# Nanobody substitutions against a cupin protein

The target is a cupin type-2 domain-containing protein from Chloroflexota.

Target sequence: MTEHTYLRTHDLAAEHLLIDLGEAVTELHGLVPDSQDRSAVTLVKQGGLSVVLTHLHAGGTLAEHSAPGATTVQVLDGHVRIRVGDDTIEVPAGRLVAFDARVRHSVEALEDSVLLLTLAQAPA

Starting nanobody, numbered sequentially along the chain: QVQLQESGGGLVQPGGSLRLSCAASGRTSGINWMSWFRQAPGKEREFVATAMWLLRSTFYADSVQGRFTVSRDNAKNTVYLQMNSLKPEDTAVYYCAITRQRGIFEDTIYWGQGTQVTVSS

Predicted structure:
């Protein structure tokens, strides 16, 4: 058995990336996700920047969490409800919510939704 | 766990071609990116090319653009690197790597053992 496992600290791709979001959304819809109410693909992981495209079925959720840096939840299609502490924010397509580091939040899709998620964290 | 098995390395003359393969076994759900990296003696490991597992997007380092083509066969859990117009500068150990997404912003990277490519007269 010759298995080796690392967590990479370097970028996953070249010095610059061009990603067509329209194409990425189309491809995401064409995929059959394993067993979950969601599918996700990391589009960018370079330095402290992560950009993730995700699809949630109606009723699907991103469980309450926080991140080590500022994040955004941008709704490209659909409509989600975001819980932040005691507040609830409804976010339809065309809107974006930003969170400071370590602010806990959860997301629930009120209909089938496509989200663009970002994380920006300072280098250690 | 995911295990990676690379093959296809060898000795080739400048201008020649090689095709590398990397087969993934074990749990393949959540695999996001399959990538090739290389490391020449005395140098840092550098990115070569990547293919998204579930999407058609591919990306290449400038030094190999137009000469190398990455492709995948999801039914076989295998990624390929077609290397054409090889140069002595391409001499390196080539590693396959995959990322497996565990959470929205959390990935685990798995590495193969590497396969030697030598381009020499």
């Amino acid at each position: 058995m010759t298995e080796h496992t690392y967590l990479r600290t370097h970028d996953l791709a070249a010095e610059h990336l061009l990603i067509d979001l329209g194409e990425a959304v189309t491809e995401l819809h064409g995929l059959v996700p394993d067993s979950q109410d969601r599918s996700a693909v990391t589009l960018v992981k370079q330095g402290g920047l992560s950009v993730v495209l995700t699809h949630l079925h109606a009723g699907g959720t991103l469980a309450e969490h926080s991140a080590p840096g500022a994040t955004t939840v941008q709704v490209l299609d659909g409509h989600v409800r975001i819980r932040v502490g005691d507040d609830t924010i409804e976010v339809p397509a065309g809107r974006l919510v930003a969170f400071d580091a370590r602010v806990r939040h959860s997301v629930e899709a009120l209909e089938d939704s496509v989200l663009l998620l970002t994380l920006a964290q300072a280098p250690a | 766990q995911v295990q990676l098995q690379e093959s296809g390395g060898g000795l080739v003359q400048p201008g020649g071609s090689l095709r590398l393969s990397c087969a993934a076994s074990g749990r393949t759900s959540g695999i996001n990116w399959m990538s090739w990296f290389r490391q020449a003696p005395g140098k840092e490991r550098e990115f070569v090319a990547t293919a998204m597992w579930l999407l058609r997007s591919t990306f290449y380092a400038d030094s190999v653009q137009g000469r190398f083509t990455v492709s995948r066969d999801n039914a076989k859990n295998t990624v390929y690197l077609q290397m054409n117009s090889l140069k002595p500068e391409d001499t390196a150990v080539y590693y396959c790597a995959i990322t497996r997404q565990r959470g929205i912003f959390e990935d685990t990277i798995y590495w193969g053992q590497g396969t030697q490519v030598t381009v020499s007269s």

All structures and binding outcomes here are computed predictions, not measurements.

## Trial 1

Q: What do the binder substitutions N32Q and W33R in CDR1 and I104L in CDR3 do?

A: Predicted binding is reduced. Asn32 and Trp33 originally hydrogen-bond to the backbone of target Thr42, while Ile104 meets target Leu62. The variant cannot be placed reliably, so the cause is unclear.

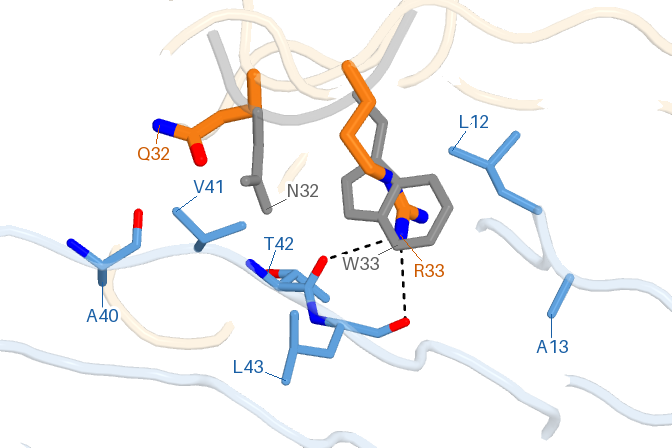
W33R and N32Q near target Thr42 and Leu43, with old side chains gray, new ones orange and target residues blue. Each close-up shows one of several predicted models, with close polar atoms joined by dashes; only those that persist from model to model count as bonds in the text.

## Trial 2

Q: How does L55Y in CDR2 fare?

A: It is predicted to weaken binding. Leu55 lies against target Ala24, Glu27 and Val41. Tyrosine may be too bulky there, though its placement is uncertain.

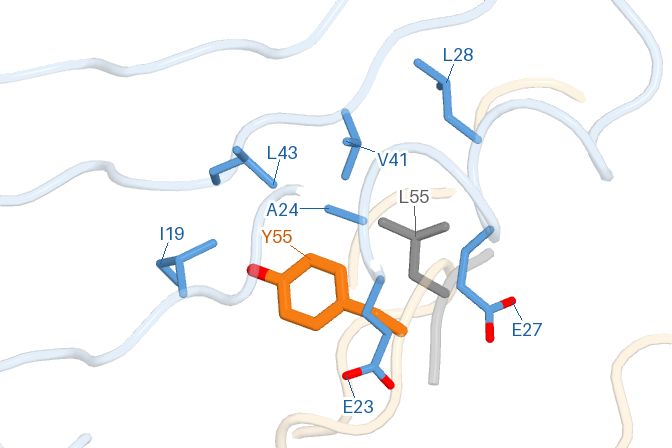
L55Y near target Ala24, Glu27 and Val41.

## Trial 3

Q: What follows from I109D in CDR3?

A: The variant is less likely to bind, by the model. Ile109 only grazes target Thr5 and Leu12, and without a dependable structure for the variant, the contacts explain little.

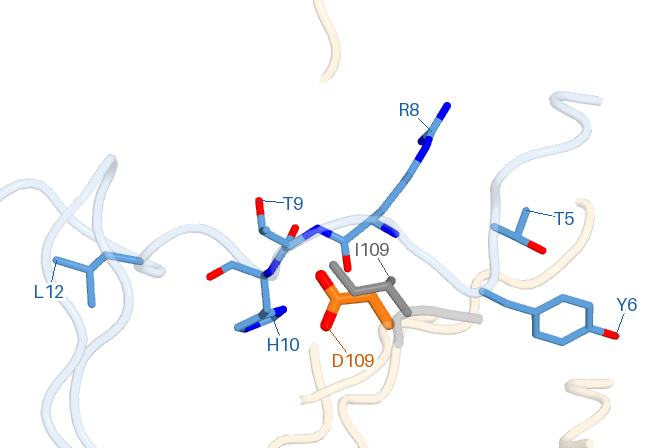
I109D near target Thr5, His10 and Leu12.

## Trial 4

Q: What happens with N32I in CDR1 plus F105D and I109L in CDR3?

A: Predicted binding is greatly reduced, and the starting design stays. Phe105 rests on target Ser50, Val52 and Leu117 through Leu119, a largely nonpolar patch that probably suits aspartate poorly. Ile32 also lacks the amide that bonds to target Thr42. The new arrangement is uncertain, and no substitution is isolated.

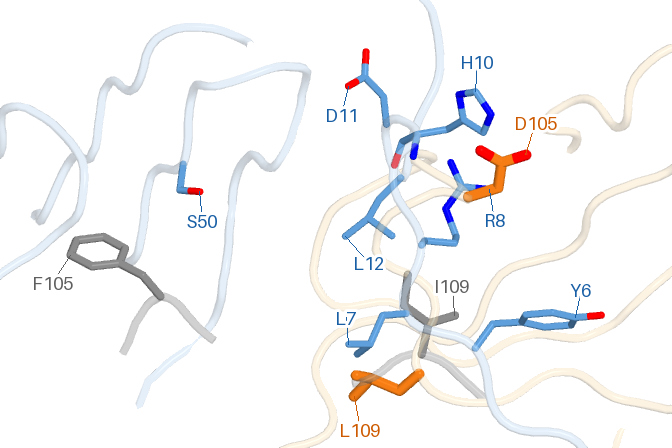
F105D and I109L, laid onto the earlier pose, near target Leu12 and Ser50.

## Trial 5

Q: What does S57L in CDR2 do?

A: It is predicted to strengthen binding and becomes the best design so far. Ser57 has no stable contact, whereas leucine brushes target Leu43. The benefit may be indirect: Leu55 now reaches target Leu28 and Gln101 bonds to the backbone of target Thr42, although Asn32 and Trp33 lose some contact with that threonine.

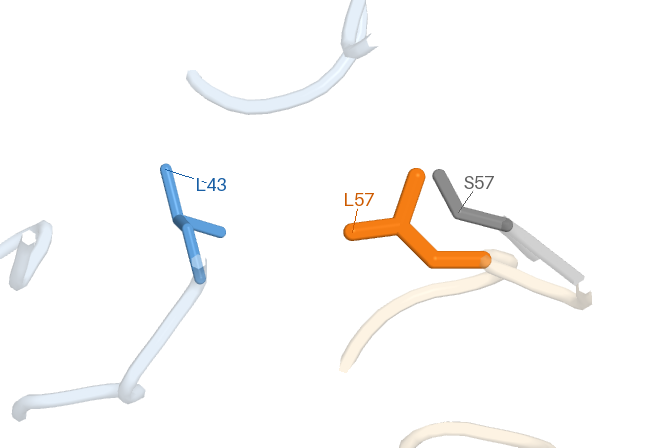
S57L beside target Leu43.

## Trial 6

Q: How do T99L, Q101M and G103E, all in CDR3, fare?

A: Predicted binding is improved, and all three carry forward. In a shifted pose, previously idle positions engage: Leu99 meets target Leu12 and Lys45, and Glu103 forms a salt bridge with target Arg38. Met101 gives up hydrogen bonds to target Thr42 but adds Ala40 to its Val41 contact. Their separate contributions are unknown.

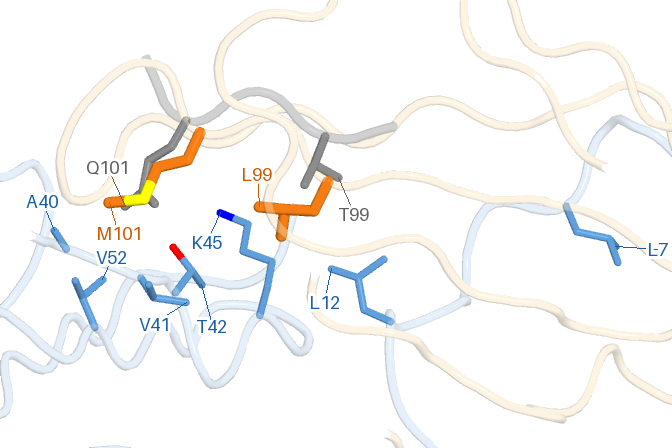
Q101M and T99L near target Leu12, Ala40, Val41 and Lys45.

## Trial 7

Q: What is the effect of L54F in CDR2?

A: Predicted binding is essentially unchanged, so Leu54 stays. The ring keeps target Leu31 and Val41 and adds the helix residues Ala24, Glu27 and Leu28. However, the binder shifts and its residues 55 to 57 lose contacts, perhaps cancelling the gain.

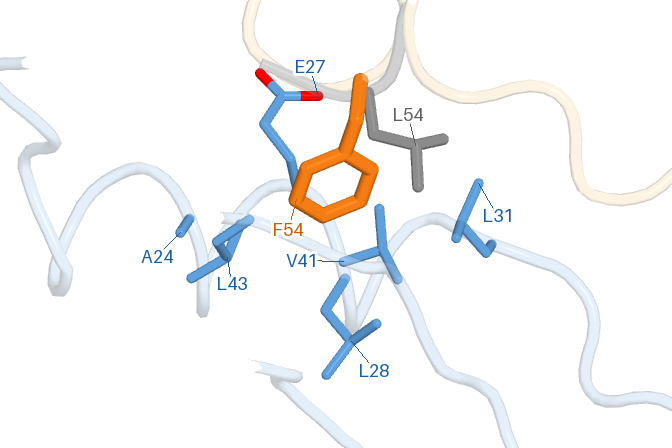
L54F near target Ala24, Leu28 and Leu31, with the old binder laid onto the new pose.

## Trial 8

Q: What comes of L99F, F105H and D107V in CDR3?

A: They are predicted to weaken binding. Phe99 loses target Lys45, and Val107 cannot keep aspartate's hydrogen bond to target Thr42. His105 retains its patch and adds hydrogen bonds to target Lys45 and Ser50, so new bonds do not guarantee a better prediction.

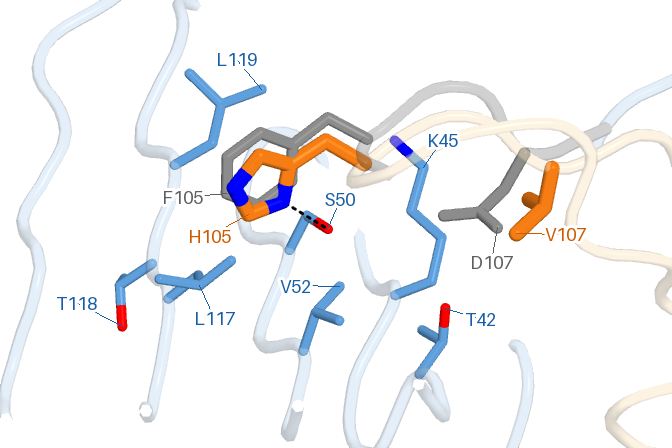
F105H and D107V near target Thr42, Lys45 and Ser50.

## Trial 9

Q: What about L55V and F59Y in CDR2 with L99V in CDR3?

A: By the model, this variant is less likely to bind. Val55 loses target Leu31 and Val41, and Val99 loses target Lys45. Tyr59 trades target Ile19 for Leu18, bonding to its backbone. The valines' shorter reach may outweigh that bond.

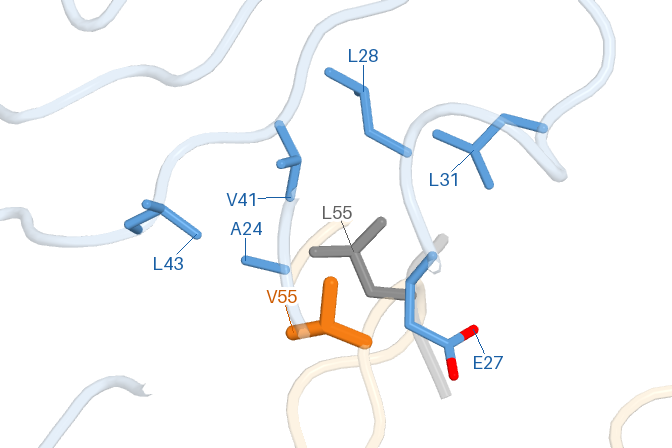
L55V near target Ala24, Glu27, Leu31 and Val41.

## Trial 10

Q: How do W33H, L54F and M101S, one in each CDR, fare?

A: Predicted binding is reduced. His33 keeps the backbone bond to target Thr42 but loses Leu12 and Leu43. Ser101 gives up target Ala40 and Val41, and Phe54 meets only target Leu31. Thinner nonpolar packing is a plausible cause.

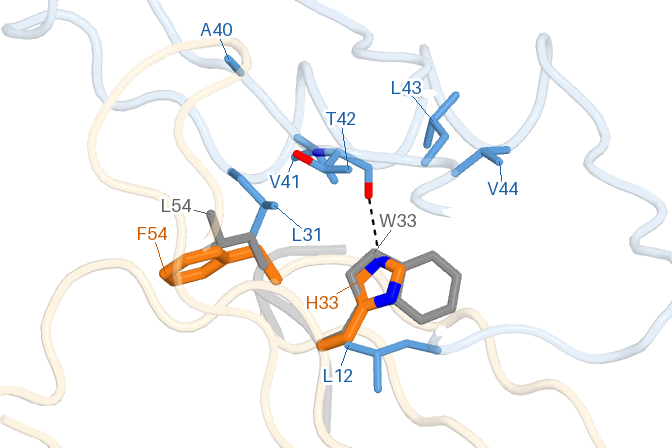
W33H and L54F near target Leu12, Leu31 and Thr42.

## Trial 11

Q: What does E103Q in CDR3 do?

A: Predicted binding stays about level, and Glu103 remains. A hydrogen bond replaces the salt bridge to target Arg38, suggesting that a neutral polar partner suffices.

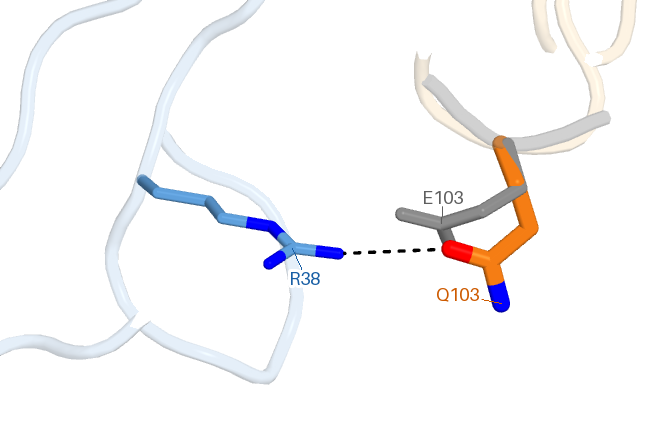
E103Q beside target Arg38.

## Trial 12

Q: What happens when G30N in CDR1 joins L54F and I109D?

A: The model finds this variant more likely to bind, making it the best design so far. The pose shifts, and Phe54 adds target Ala24, Glu27, Leu28 and Leu43. Position 109 moves from target Leu12 to His10, while Asn30 makes no lasting contact. Neither L54F nor I109D helps alone in earlier trials, so context appears to matter.

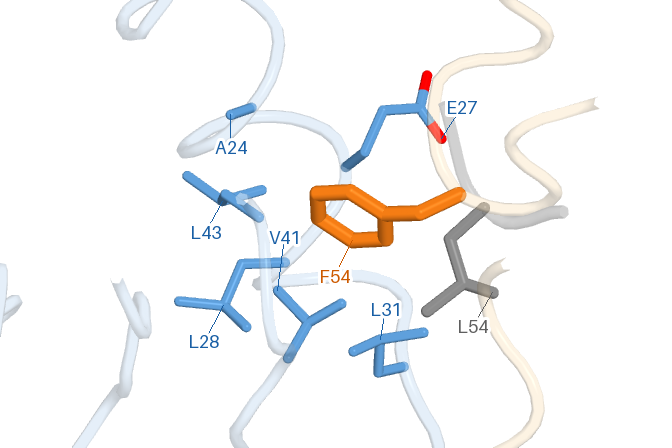
L54F near target Leu28, Leu31 and Leu43, with the old binder laid onto the new pose.

## Trial 13

Q: What do N30L in CDR1 and L99F and F105Y in CDR3 do?

A: They are predicted to weaken binding sharply. Tyr105 leaves target Ser50 and Thr118 for Ala67 and Thr71, perhaps to accommodate its hydroxyl. Phe99 again loses target Lys45, and Glu103 loses its salt bridge. Position 30 stays unengaged.

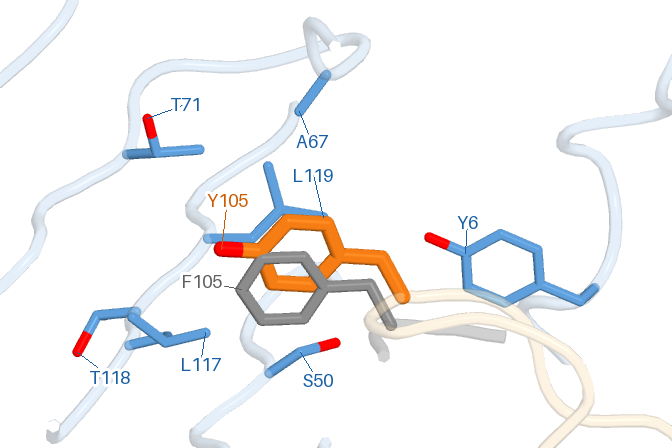
F105Y near target Ser50, Ala67 and Thr71.

## Trial 14

Q: How do F54L and F59A in CDR2 fare with F105N in CDR3?

A: Predicted binding is greatly reduced. These substitutions remove rings from the target's helix, its Leu17 and its Val52 patch, respectively. Lost hydrophobic burial is a likely reason, but no trustworthy pose confirms it.

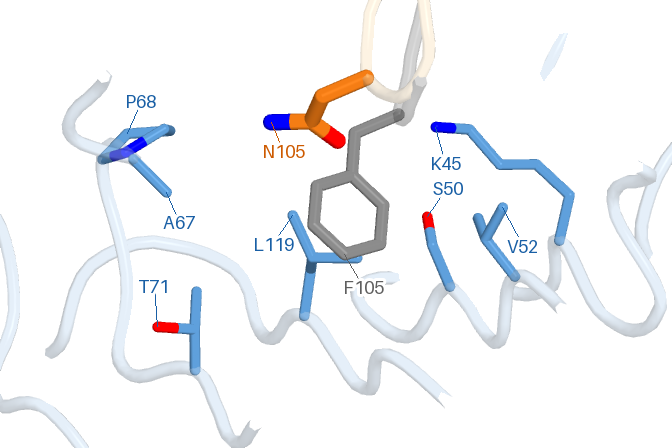
F105N near target Ser50, Val52 and Leu119.

## Trial 15

Q: What follows from N32Q and S35L in CDR1 with M52F in CDR2?

A: Predicted binding is improved, and all three are kept. Gln32 adds packing against target Thr42, Leu35 settles on target Leu12, which serine only skims, and Phe52 retains target Leu43. Trp33 gains target Thr42, Val44 and Lys45, while Phe54 loses much of the helix. Closer packing on the strand may explain the gain.

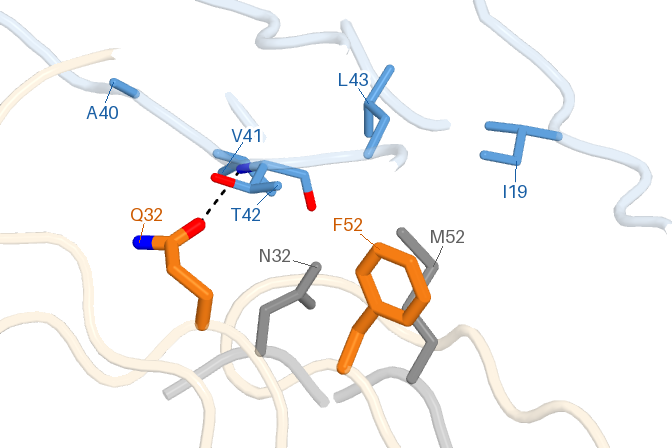
N32Q and M52F near target Val41, Thr42 and Leu43.

## Trial 16

Q: What is the effect of W33N in CDR1?

A: The variant is far less likely to bind, by the model. Trp33 spans target Leu12, Thr42, Val44 and Lys45 and bonds to the Thr42 backbone. Asparagine holds none of these, and the binder shifts, suggesting that the large ring is an anchor.

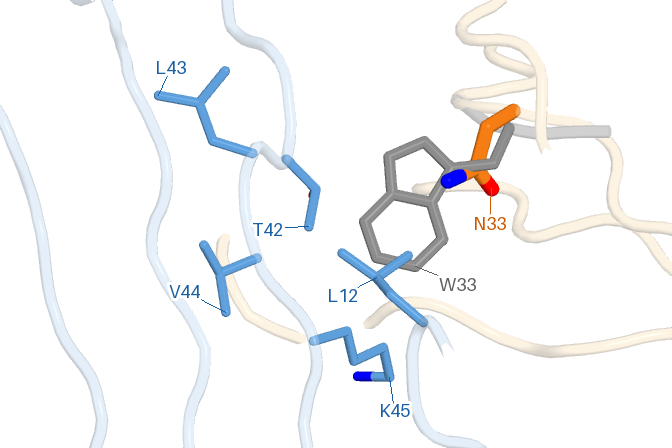
W33N near target Leu12, Thr42, Val44 and Lys45.

## Trial 17

Q: How does F54Y in CDR2 fare?

A: Predicted binding is about the same, so Phe54 stays. Tyrosine keeps target Leu31 but loses Val41, a contact that seems dispensable here.

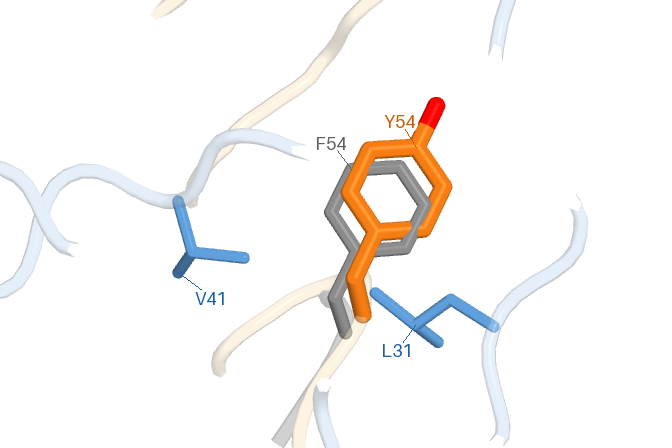
F54Y near target Leu31 and Val41.

## Trial 18

Q: What comes of F59I in CDR2 with F105W and D107M in CDR3?

A: They are predicted to weaken binding. Trp105 adds target Ala67 and Thr71, but Ile59 loses target Leu18, Met107 loses the hydrogen bond to target Thr42, and the pose shifts. Any of these changes could be responsible.

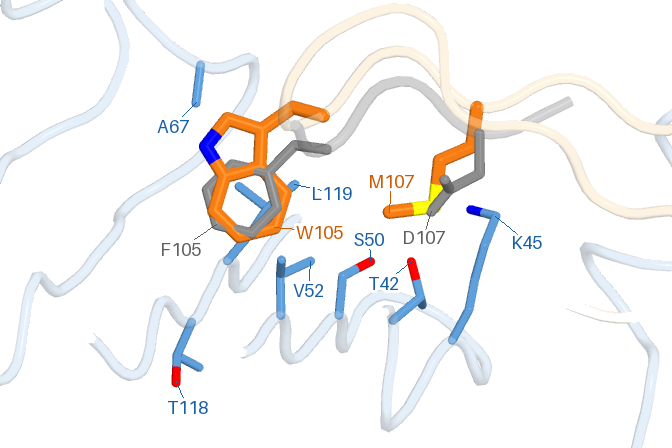
F105W and D107M near target Thr42, Val52 and Ala67.

## The final design

The overall best comes from trial 15 and carries G30N, N32Q, S35L, M52F, L54F, S57L, T99L, Q101M, G103E and I109D. Its predicted binding is greatly improved over the start, with moderate confidence in the modelled interface.

Final sequence: QVQLQESGGGLVQPGGSLRLSCAASGRTSNIQWMLWFRQAPGKEREFVATAFWFLRLTFYADSVQGRFTVSRDNAKNTVYLQMNSLKPEDTAVYYCAILRMREIFEDTDYWGQGTQVTVSS

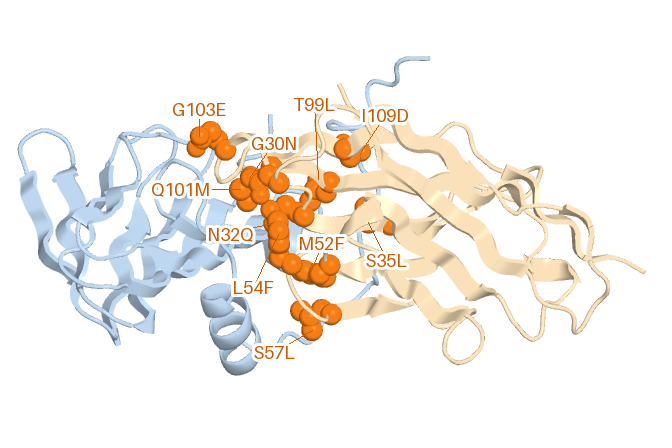
The final complex, with the target pale blue, the binder pale orange and substituted side chains as orange spheres.

## What this target wants

The predictions favor nonpolar packing around the target strand from Ala40 to Lys45, supported by hydrogen bonds to its Thr42 from binder Gln32, Trp33 and Asp107. Tryptophan at 33 has the clearest individual support.

They also favor phenylalanine at binder position 105, against target Val52, Leu117 and Leu119. Every replacement tried fares worse, though always alongside other substitutions.

Elsewhere on the binder, the favored pattern is leucine at 35, 55, 57 and 99, methionine at 101 and aromatic rings at 52, 54 and 59, mostly on evidence from combined substitutions. Position 103 accepts glutamate or glutamine opposite target Arg38.

The predictions argue against replacing Trp33 with a small polar residue, putting tyrosine at 55, and combinations that shorten the nonpolar contact residues or add polarity at 105.